Antibody mutations at the surface of GlmS

The target is glutamine--fructose-6-phosphate aminotransferase (GlmS) from Sulfurisphaera tokodaii.

Target sequence: VIEEIKNAERVIVIGAGTSYHAGLYFSIELNRLGINSLPVIASEYYNVRSKKGDLVFAISQSGETIDVLQGIRMMRNSGAKIISLTNVIESAIARESDYKIYMRAGPEIGVAATKTFTTQLASILFILSVLKKENLKKMEK

Starting antibody Fv, with heavy (HC) and light (LC) chains each numbered sequentially: VH: QLQLQESGPGLVKPSETLTLTCTVSGGSISSRSYYWVWIRQPPGKGLEWIGHISYSGRTYYNPSLKSRVTVSVDTSKNQFSLKLNSVAATDTALYYCARTFYGDSGSAFDIWGQGTLVTVSS VL: QSALTQPASVSGSPGQSITISCTGTSSDVGSYNLVSWYQQHPGKAPELMIYKVSNRPSGVSDRFSGSKSGNTASLTISGLQAEDEADYYCSSYTSDYTWVFGGGTKLTVL

The two are predicted to dock like this:
């Protein structure tokens, strides 16, 4: 997964609602690391022209967010590769992704949406920490 | 509190076009979180999904009806509409408008209108 | 036309539990965790009871629960009450970006 992010011509980050906001943060930090990134609101996926060389990072707690699913299908049909970040093994979005990252599982009871956003951010921060660590290794050469 | 209200004719002649309108009150039809839906129920029978439209105008239709159906939105009137061409007796049904929520919390038809009966008869 | 199979009717006595099945295919119930259940009393519009297979919307009694195994979803009503007598419909998202309903089940409370 890390190598796919590093080698992508552009990282398109797609999500709905709170997942979009997590993706926005990820996209901003990727751009600060020199990785070209575009955050996308899932309901507006049709405004984005994807191509071979693009990597789509799809954020969905349930793995069943309809606009995300439709967006990754369109972008994959245009040649993009798909990475999913979801809580649900074998969800529709996970099954249709080339690479899968599963957030730490927890019960979906009551205020589970709040816990889910925190888990998304934790996963994003971990990915960013690995990317930052590799940047520091390059600079030490 | 968001409410949906169907309006339109109760009687339509065979081969004519059925037009129904759903008025959204207590909320905006332009919300990015919802699709606006038409569902029907023939007398004594089950529910049939007709199609839906997003806030931006994207539509999806039941394949069995796709050649005859058009769903549209009018954001200035906070309304969406159903047009069903070339109706027959089998199109007699109670027609509902509804809202589909979607996002990380799932997707389902969470708010329904009261329904309006449409009879197709000579 | 119904794409999902439900029993035509089920019955139970007050206080009992009953289960209504909803069988689809690998292209709908089997592929998506987007199964929902609706209760319809005579002369009324349907009301959402369960979404995302097992989630209850606010205001729905915890006597209603949902589950799924393979291509079959289930609605379970525990502690059956007279007001539970109604028609029940399942619905699922499909691989063609559409929605389908089951044929409906009439629940009779004896």
């Amino acid at each position: 997964v890390i190598e796919e992010i590093k080698n992508a011509e552009r990282v398109i980050v797609i999500g709905a609602g709170t997942s979009y906001h997590a993706g926005l943060y990820f996209s901003i930090e990727l751009n600060r690391l020199g990785i070209n990134s575009l955050p996308v609101i899932a309901s507006e996926y049709y405004n984005v022209r994807s191509k071979k060389g693009d990597l789509v990072f799809a954020i969905s707690q349930s793995g069943e967010t309809i606009d995300v699913l439709q967006g990754i299908r369109m972008m994959r049909n245009s040649g993009a590769k798909i990475i999913s970040l979801t809580n649900v093994i074998e969800s529709a979005i996970a099954r249709e992704s080339d690479y899968k990252i599963y957030m730490r599982a927890g019960p979906e009871i009551g205020v589970a949406a709040t816990k889910t956003f925190t888990t998304q951010l934790a996963s994003i921060l971990f990915i960013l920490s690995v990317l930052k660590k590799e940047n520091l290794k390059k600079m030490e050469k | 509190q968001l409410q949906l209200q169907e309006s339109g004719p109760g009687l339509v002649k065979p081969s004519e076009t059925l037009t129904l309108t759903c008025t959204v009150s207590g909320g905006s039809i332009s919300s990015r979180s919802y699709y606006w839906v038409w569902i029907r129920q023939p007398p004594g029978k089950g529910l049939e999904w007709i199609g839906h439209i997003s806030y931006s105008g994207r539509t999806y239709y039941n394949p069995s009806l796709k050649s005859r159906v058009t769903v549209s939105v009018d954001t200035s009137k906070n309304q969406f509409s159903l047009k069903l061409n070339s109706v027959a007796a089998t199109d007699t049904a109670l027609y509902y408008c509804a809202r589909t929520f979607y996002g990380d919390s799932g997707s389902a038809f969470d708010i329904w209108g009261q329904g309006t009966l449409v009879t197709v008869s000579s | 036309q119904s794409a999902l199979t439900q029993p035509a009717s089920v019955s139970g006595s007050p206080g009992q539990s009953i289960t209504i099945s909803c069988t689809g295919t690998s292209s709908d119930v089997g592929s998506y965790n987007l199964v929902s259940w609706y209760q319809q009393h005579p002369g009324k519009a349907p009301e959402l009871m369960i979404y995302k297979v097992s989630n209850r919307p606010s205001g729905v009694s915890d006597r209603f629960s949902g589950s799924k195994s393979g291509n079959t979803a289930s609605l379970t009503i525990s502690g059956l009450q007279a007001e539970d007598e109604a028609d029940y419909y399942c619905s699922s998202y499909t691989s063609d970006y559409t929605w389908v309903f089951g044929g409906g089940t009439k629940l009779t409370v004896l």

All structures and binding effects here come from computation, and confirming them would take experiments.

Step 1. What do HC S33N, S54Y and F101D do to the starting design?

Prediction: The modelled interaction gets stronger, and this design becomes the reference, the basis for further mutations and comparisons. HC Ser54 has no lasting contact, whereas the longer tyrosine lies against target Ser43 and Glu44 and hydrogen-bonds to both. HC positions 33 and 101 stay unengaged. The tyrosine's reach is a plausible explanation, though it is not tested alone.

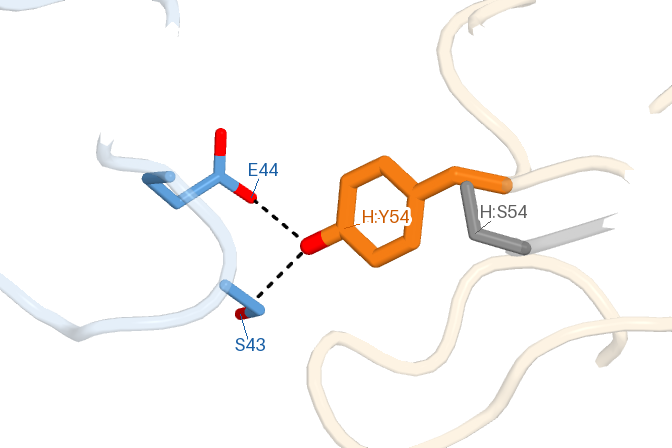
HC S54Y beside target Ser43 and Glu44, with the old side chain gray, the new one orange and target residues blue. Only one of the repeated predictions is pictured each time, with dashes for its possible hydrogen bonds; the discussion ignores those that don't recur across predictions.

Step 2. How does the reference respond to HC N33S with LC S31D and D96S?

Prediction: It is predicted to bind far worse, and the mutations are dropped. LC Ser31 has a backbone hydrogen bond to target Arg95 in the reference, but the variant cannot be placed reliably, so contacts cannot explain the loss.

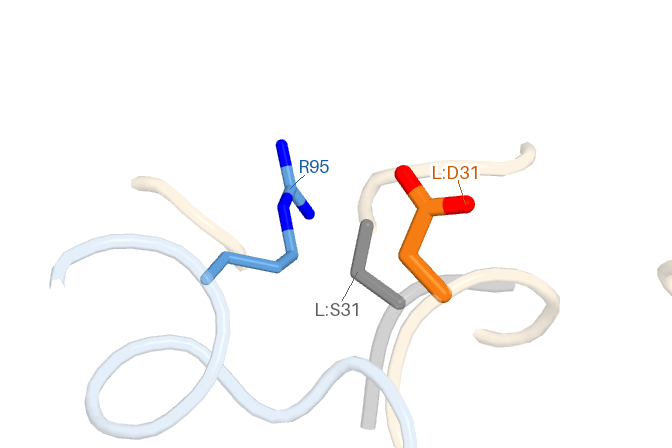
LC S31D and target Arg95, with the old binder overlaid on the new pose.

Step 3. What follows from HC N33S with LC N33K?

Prediction: The modelled interaction gets much weaker, so the reference stays. LC Asn33 rests against target Glu64 and hydrogen-bonds to it through the backbone. Lysine's charge might seem to suit glutamate, yet its length may not fit. That remains a guess, as the new pose is uncertain.

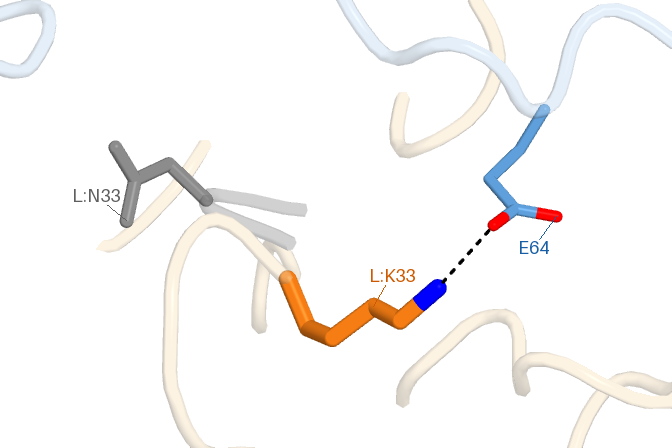
LC N33K and target Glu64, with the old binder overlaid on the new pose.

Step 4. What about HC N33S with HC S107D?

Prediction: Modelled binding is about the same, and neither is kept. HC Ser107 only grazes target Glu64 and Ile66, and aspartate only grazes Ile66, suggesting a peripheral position.

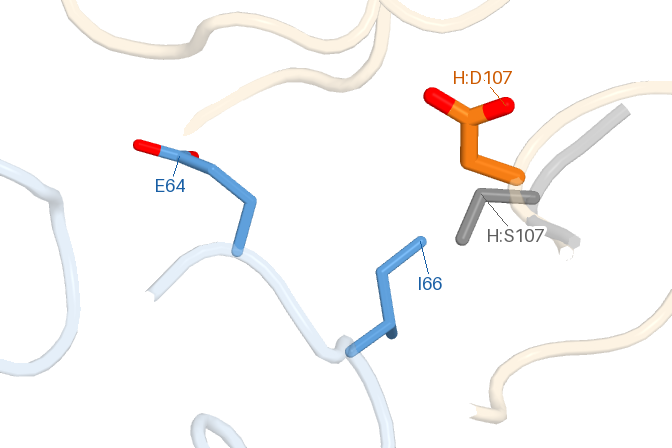
HC S107D near target Glu64 and Ile66.

Step 5. How do HC N33S, S56T and S107T fare?

Prediction: Computed binding hardly moves, leaving the reference in place. HC Thr56 makes a hydrogen bond to target Tyr46 that the reference's serine lacks, while position 107 loses its faint contacts. The added bond brings no evident net benefit.

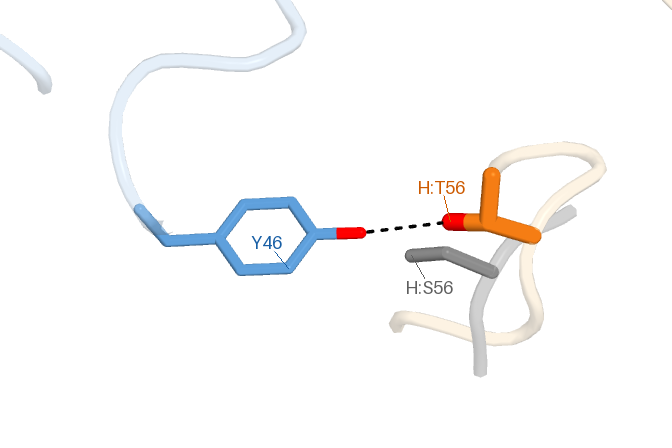
HC S56T beside target Tyr46.

Step 6. What happens with HC N33S and LC S31Y?

Prediction: The design is predicted to bind better and becomes the reference. LC Tyr31 keeps the backbone hydrogen bond to target Arg95, lies against that residue and hydrogen-bonds to target Glu96. An aromatic ring tipped with a hydroxyl suits such an arginine and glutamate pair. LC Tyr97 also trades target Arg73 for Ile66, Asp67 and Gln70. With HC position 33 still unengaged, the light-chain contacts are the likelier explanation.

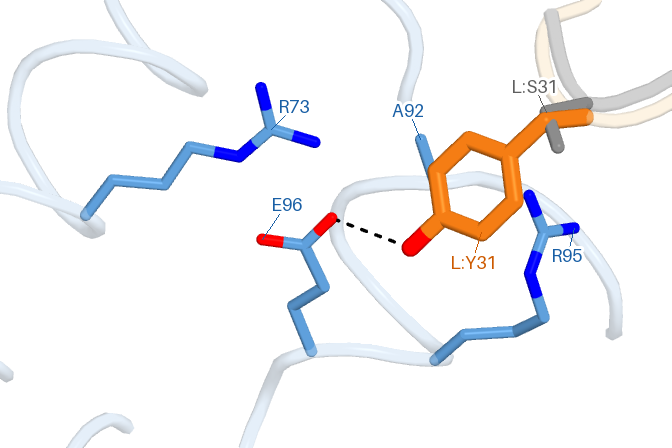
LC S31Y among target Arg73, Ala92, Arg95 and Glu96.

Step 7. What is the effect of HC S33N and T100H with LC Y31S?

Prediction: A much weaker modelled interaction results, and the set is discarded. LC Ser31 retains only the backbone bond to target Arg95, and LC Tyr97 loses target Ile66 and Asp67. HC His100 brushes Ile66, where threonine has no lasting contact. This variant is the step 1 design plus T100H, so the size of the drop suggests that the bulkier histidine also fits poorly.

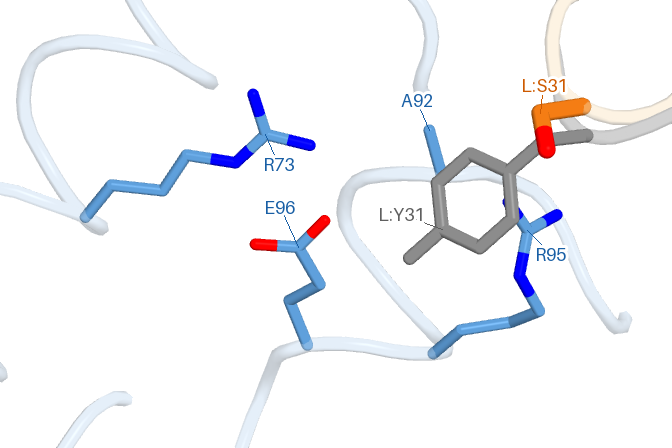
LC Y31S with target Arg73, Ala92, Arg95 and Glu96.

Step 8. Where do HC R32Y and Y60N with LC Y31S and D96S lead?

Prediction: Expected binding stays roughly level, and the reference holds. HC Tyr32 keeps arginine's contact with target Ile41 and adds Glu44, but loses the backbone bond to Ser43. The side-chain contacts of LC Tyr31 disappear. New hydrogen bonds, from HC Ser33 to target Ser43 and Asp67 and from HC Tyr55 to target Glu44, may compensate.

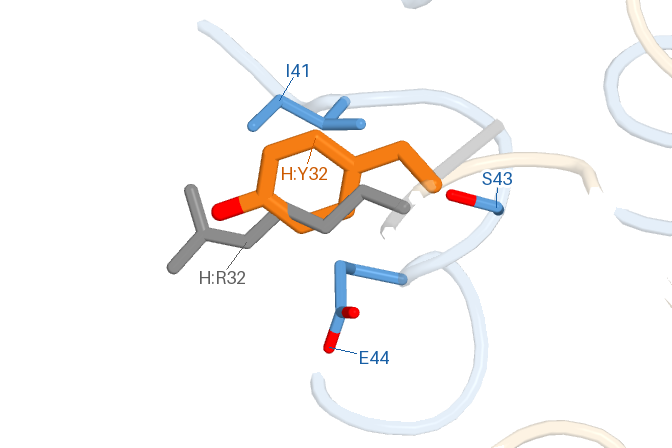
HC R32Y beside target Ile41, Ser43 and Glu44.

Step 9. What comes of HC Y60N with LC S95G?

Prediction: There is little change in modelled binding, and neither is retained. HC Tyr60 only skims target Tyr45 and Tyr46, so asparagine probably has little to lose. LC position 95 stays marginal, near target Arg73 as serine and also near Gln70 as glycine.

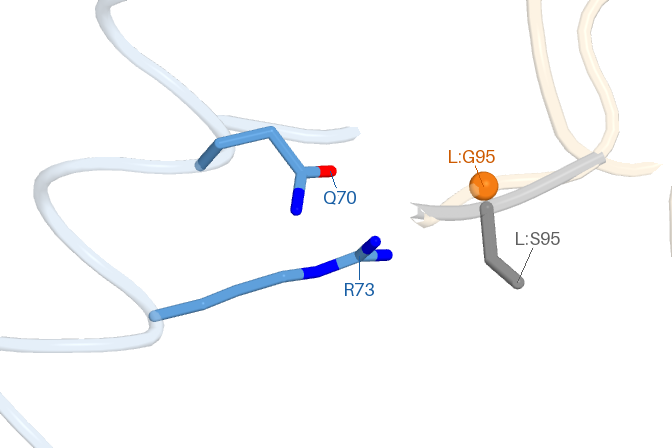
LC S95G near target Gln70 and Arg73.

Step 10. How do HC S56R and D104E with LC S95G compare with the reference?

Prediction: The variant is predicted to bind about equally well and is set aside. HC Arg56 gains a salt bridge to target Glu44. HC Glu104 keeps aspartate's hydrogen bonds to target Ser19 and Thr65 while also reaching Ser60 and the Gln61 backbone. The contacts do not explain the lack of gain.

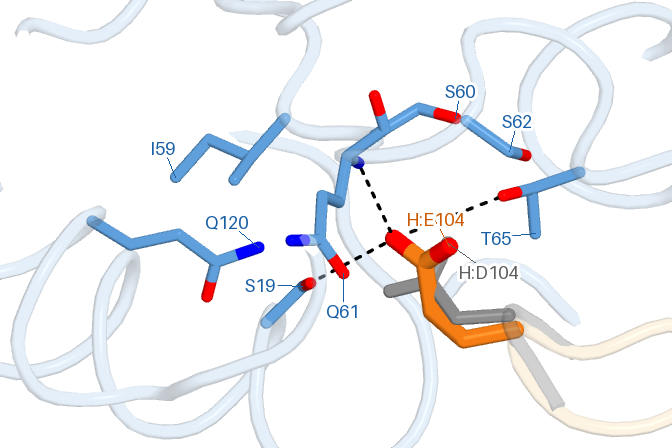
HC D104E among target residues including Ser19, Ser60, Gln61 and Thr65.

Step 11. What if HC S56R and Y60N accompany LC Y31S?

Prediction: The modelled interaction probably gets weaker, and the reference is unchanged. HC Arg56 again pairs with target Glu44. However, LC position 31 gives up its packing against target Arg95 and its bond to Glu96, and LC Tyr97 loses target Ile66, Asp67 and Gln70. These losses may outweigh the salt bridge.

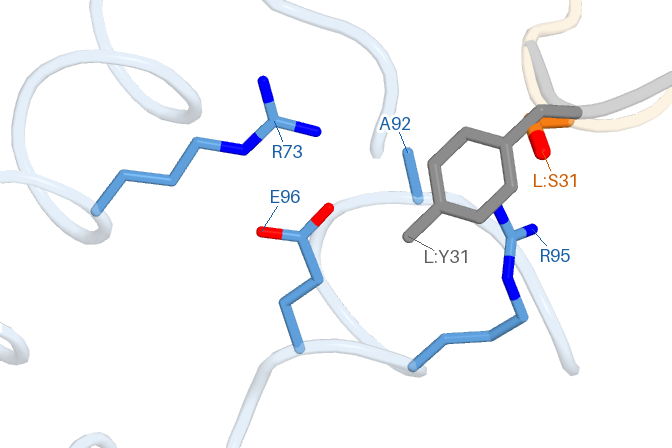
LC Y31S near target Arg73, Ala92, Arg95 and Glu96.

Step 12. What do HC S33T and S56R do together with LC T94A and D96S?

Prediction: This combination is predicted to bind better and is the new reference. HC Arg56 forms its salt bridge to target Glu44, and HC Arg58 gains a hydrogen bond to target Tyr46. HC Thr33 now lightly meets target Ala16 and Gly17, LC position 96 still grazes target Gln70, and LC position 94 remains unengaged. Because the same bridge appears in steps 10 and 11 without improvement, the credit stays with the combination.

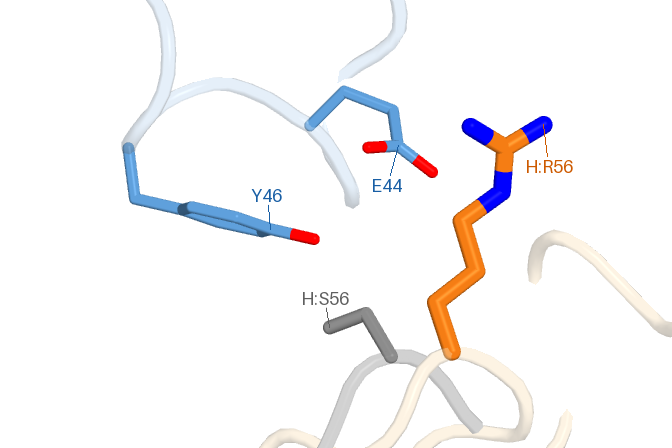
HC S56R beside target Glu44 and Tyr46.

Step 13. What results from HC Y60N with LC Y31S and S95G?

Prediction: The modelled interaction gets slightly weaker, so none is kept. The side-chain contacts of LC Tyr31 go again, and glycine removes the hydrogen bond that LC Ser95 now makes to target Arg73. Either loss could contribute.

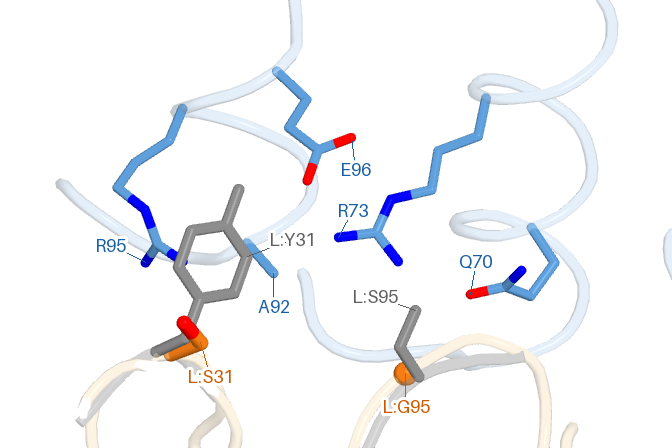
LC Y31S and S95G with target Gln70, Arg73, Ala92, Arg95 and Glu96.

Step 14. What does HC G103T do alone?

Prediction: Computed binding is essentially unchanged, and glycine stays. Threonine settles against target Ala16, which glycine scarcely reaches. Hydrogen bonds from HC Arg58 to target Ser43 and Tyr46 and from LC Ser95 to target Arg73 disappear, perhaps cancelling the gain.

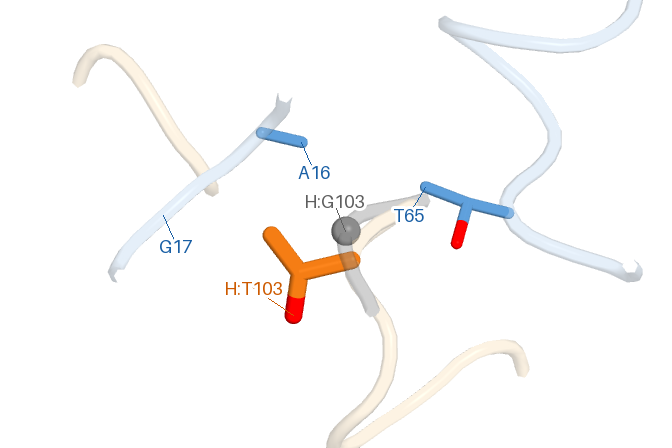
HC G103T near target Ala16, Gly17 and Thr65.

The best design overall comes from step 12 and is predicted to bind far better than the start, with a confidently modelled interface. It carries HC S33T, S54Y, S56R and F101D, and LC S31Y, T94A and D96S.

Final sequence: VH: QLQLQESGPGLVKPSETLTLTCTVSGGSISSRTYYWVWIRQPPGKGLEWIGHIYYRGRTYYNPSLKSRVTVSVDTSKNQFSLKLNSVAATDTALYYCARTDYGDSGSAFDIWGQGTLVTVSS VL: QSALTQPASVSGSPGQSITISCTGTSSDVGYYNLVSWYQQHPGKAPELMIYKVSNRPSGVSDRFSGSKSGNTASLTISGLQAEDEADYYCSSYASSYTWVFGGGTKLTVL

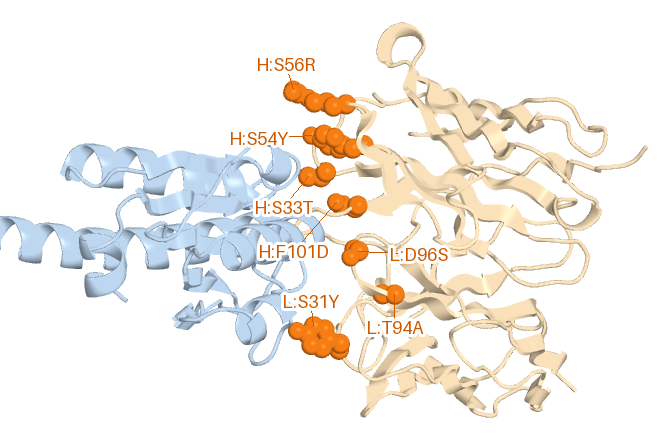
The whole final complex, with the target pale blue, the binder pale orange and side chains that differ from the start as orange spheres.

The predictions favor designs with tyrosines that both pack and hydrogen-bond: HC Tyr54 at target Ser43 and Glu44, and LC Tyr31 at target Arg95 and Glu96. HC Arg56 complements target Glu44, though it accompanies a gain in only one combination.

The favored design also retains a core from the start. HC Tyr102 and LC Leu34, Tyr93 and Trp99 surround target Ile66 with hydrophobic surface, while HC Tyr35 bonds to target Asp67 and LC Tyr32 to target Arg73. An acidic side chain at HC 104 meets target Ser19 and Thr65, and LC Asn33 meets target Glu64.

The substitutions tried at HC 60, 103 and 107 offer no predicted advantage. The predictions lean against returning LC 31 to serine, and more strongly against designs with LC Asp31, LC Lys33 or HC His100, although each is introduced alongside other mutations.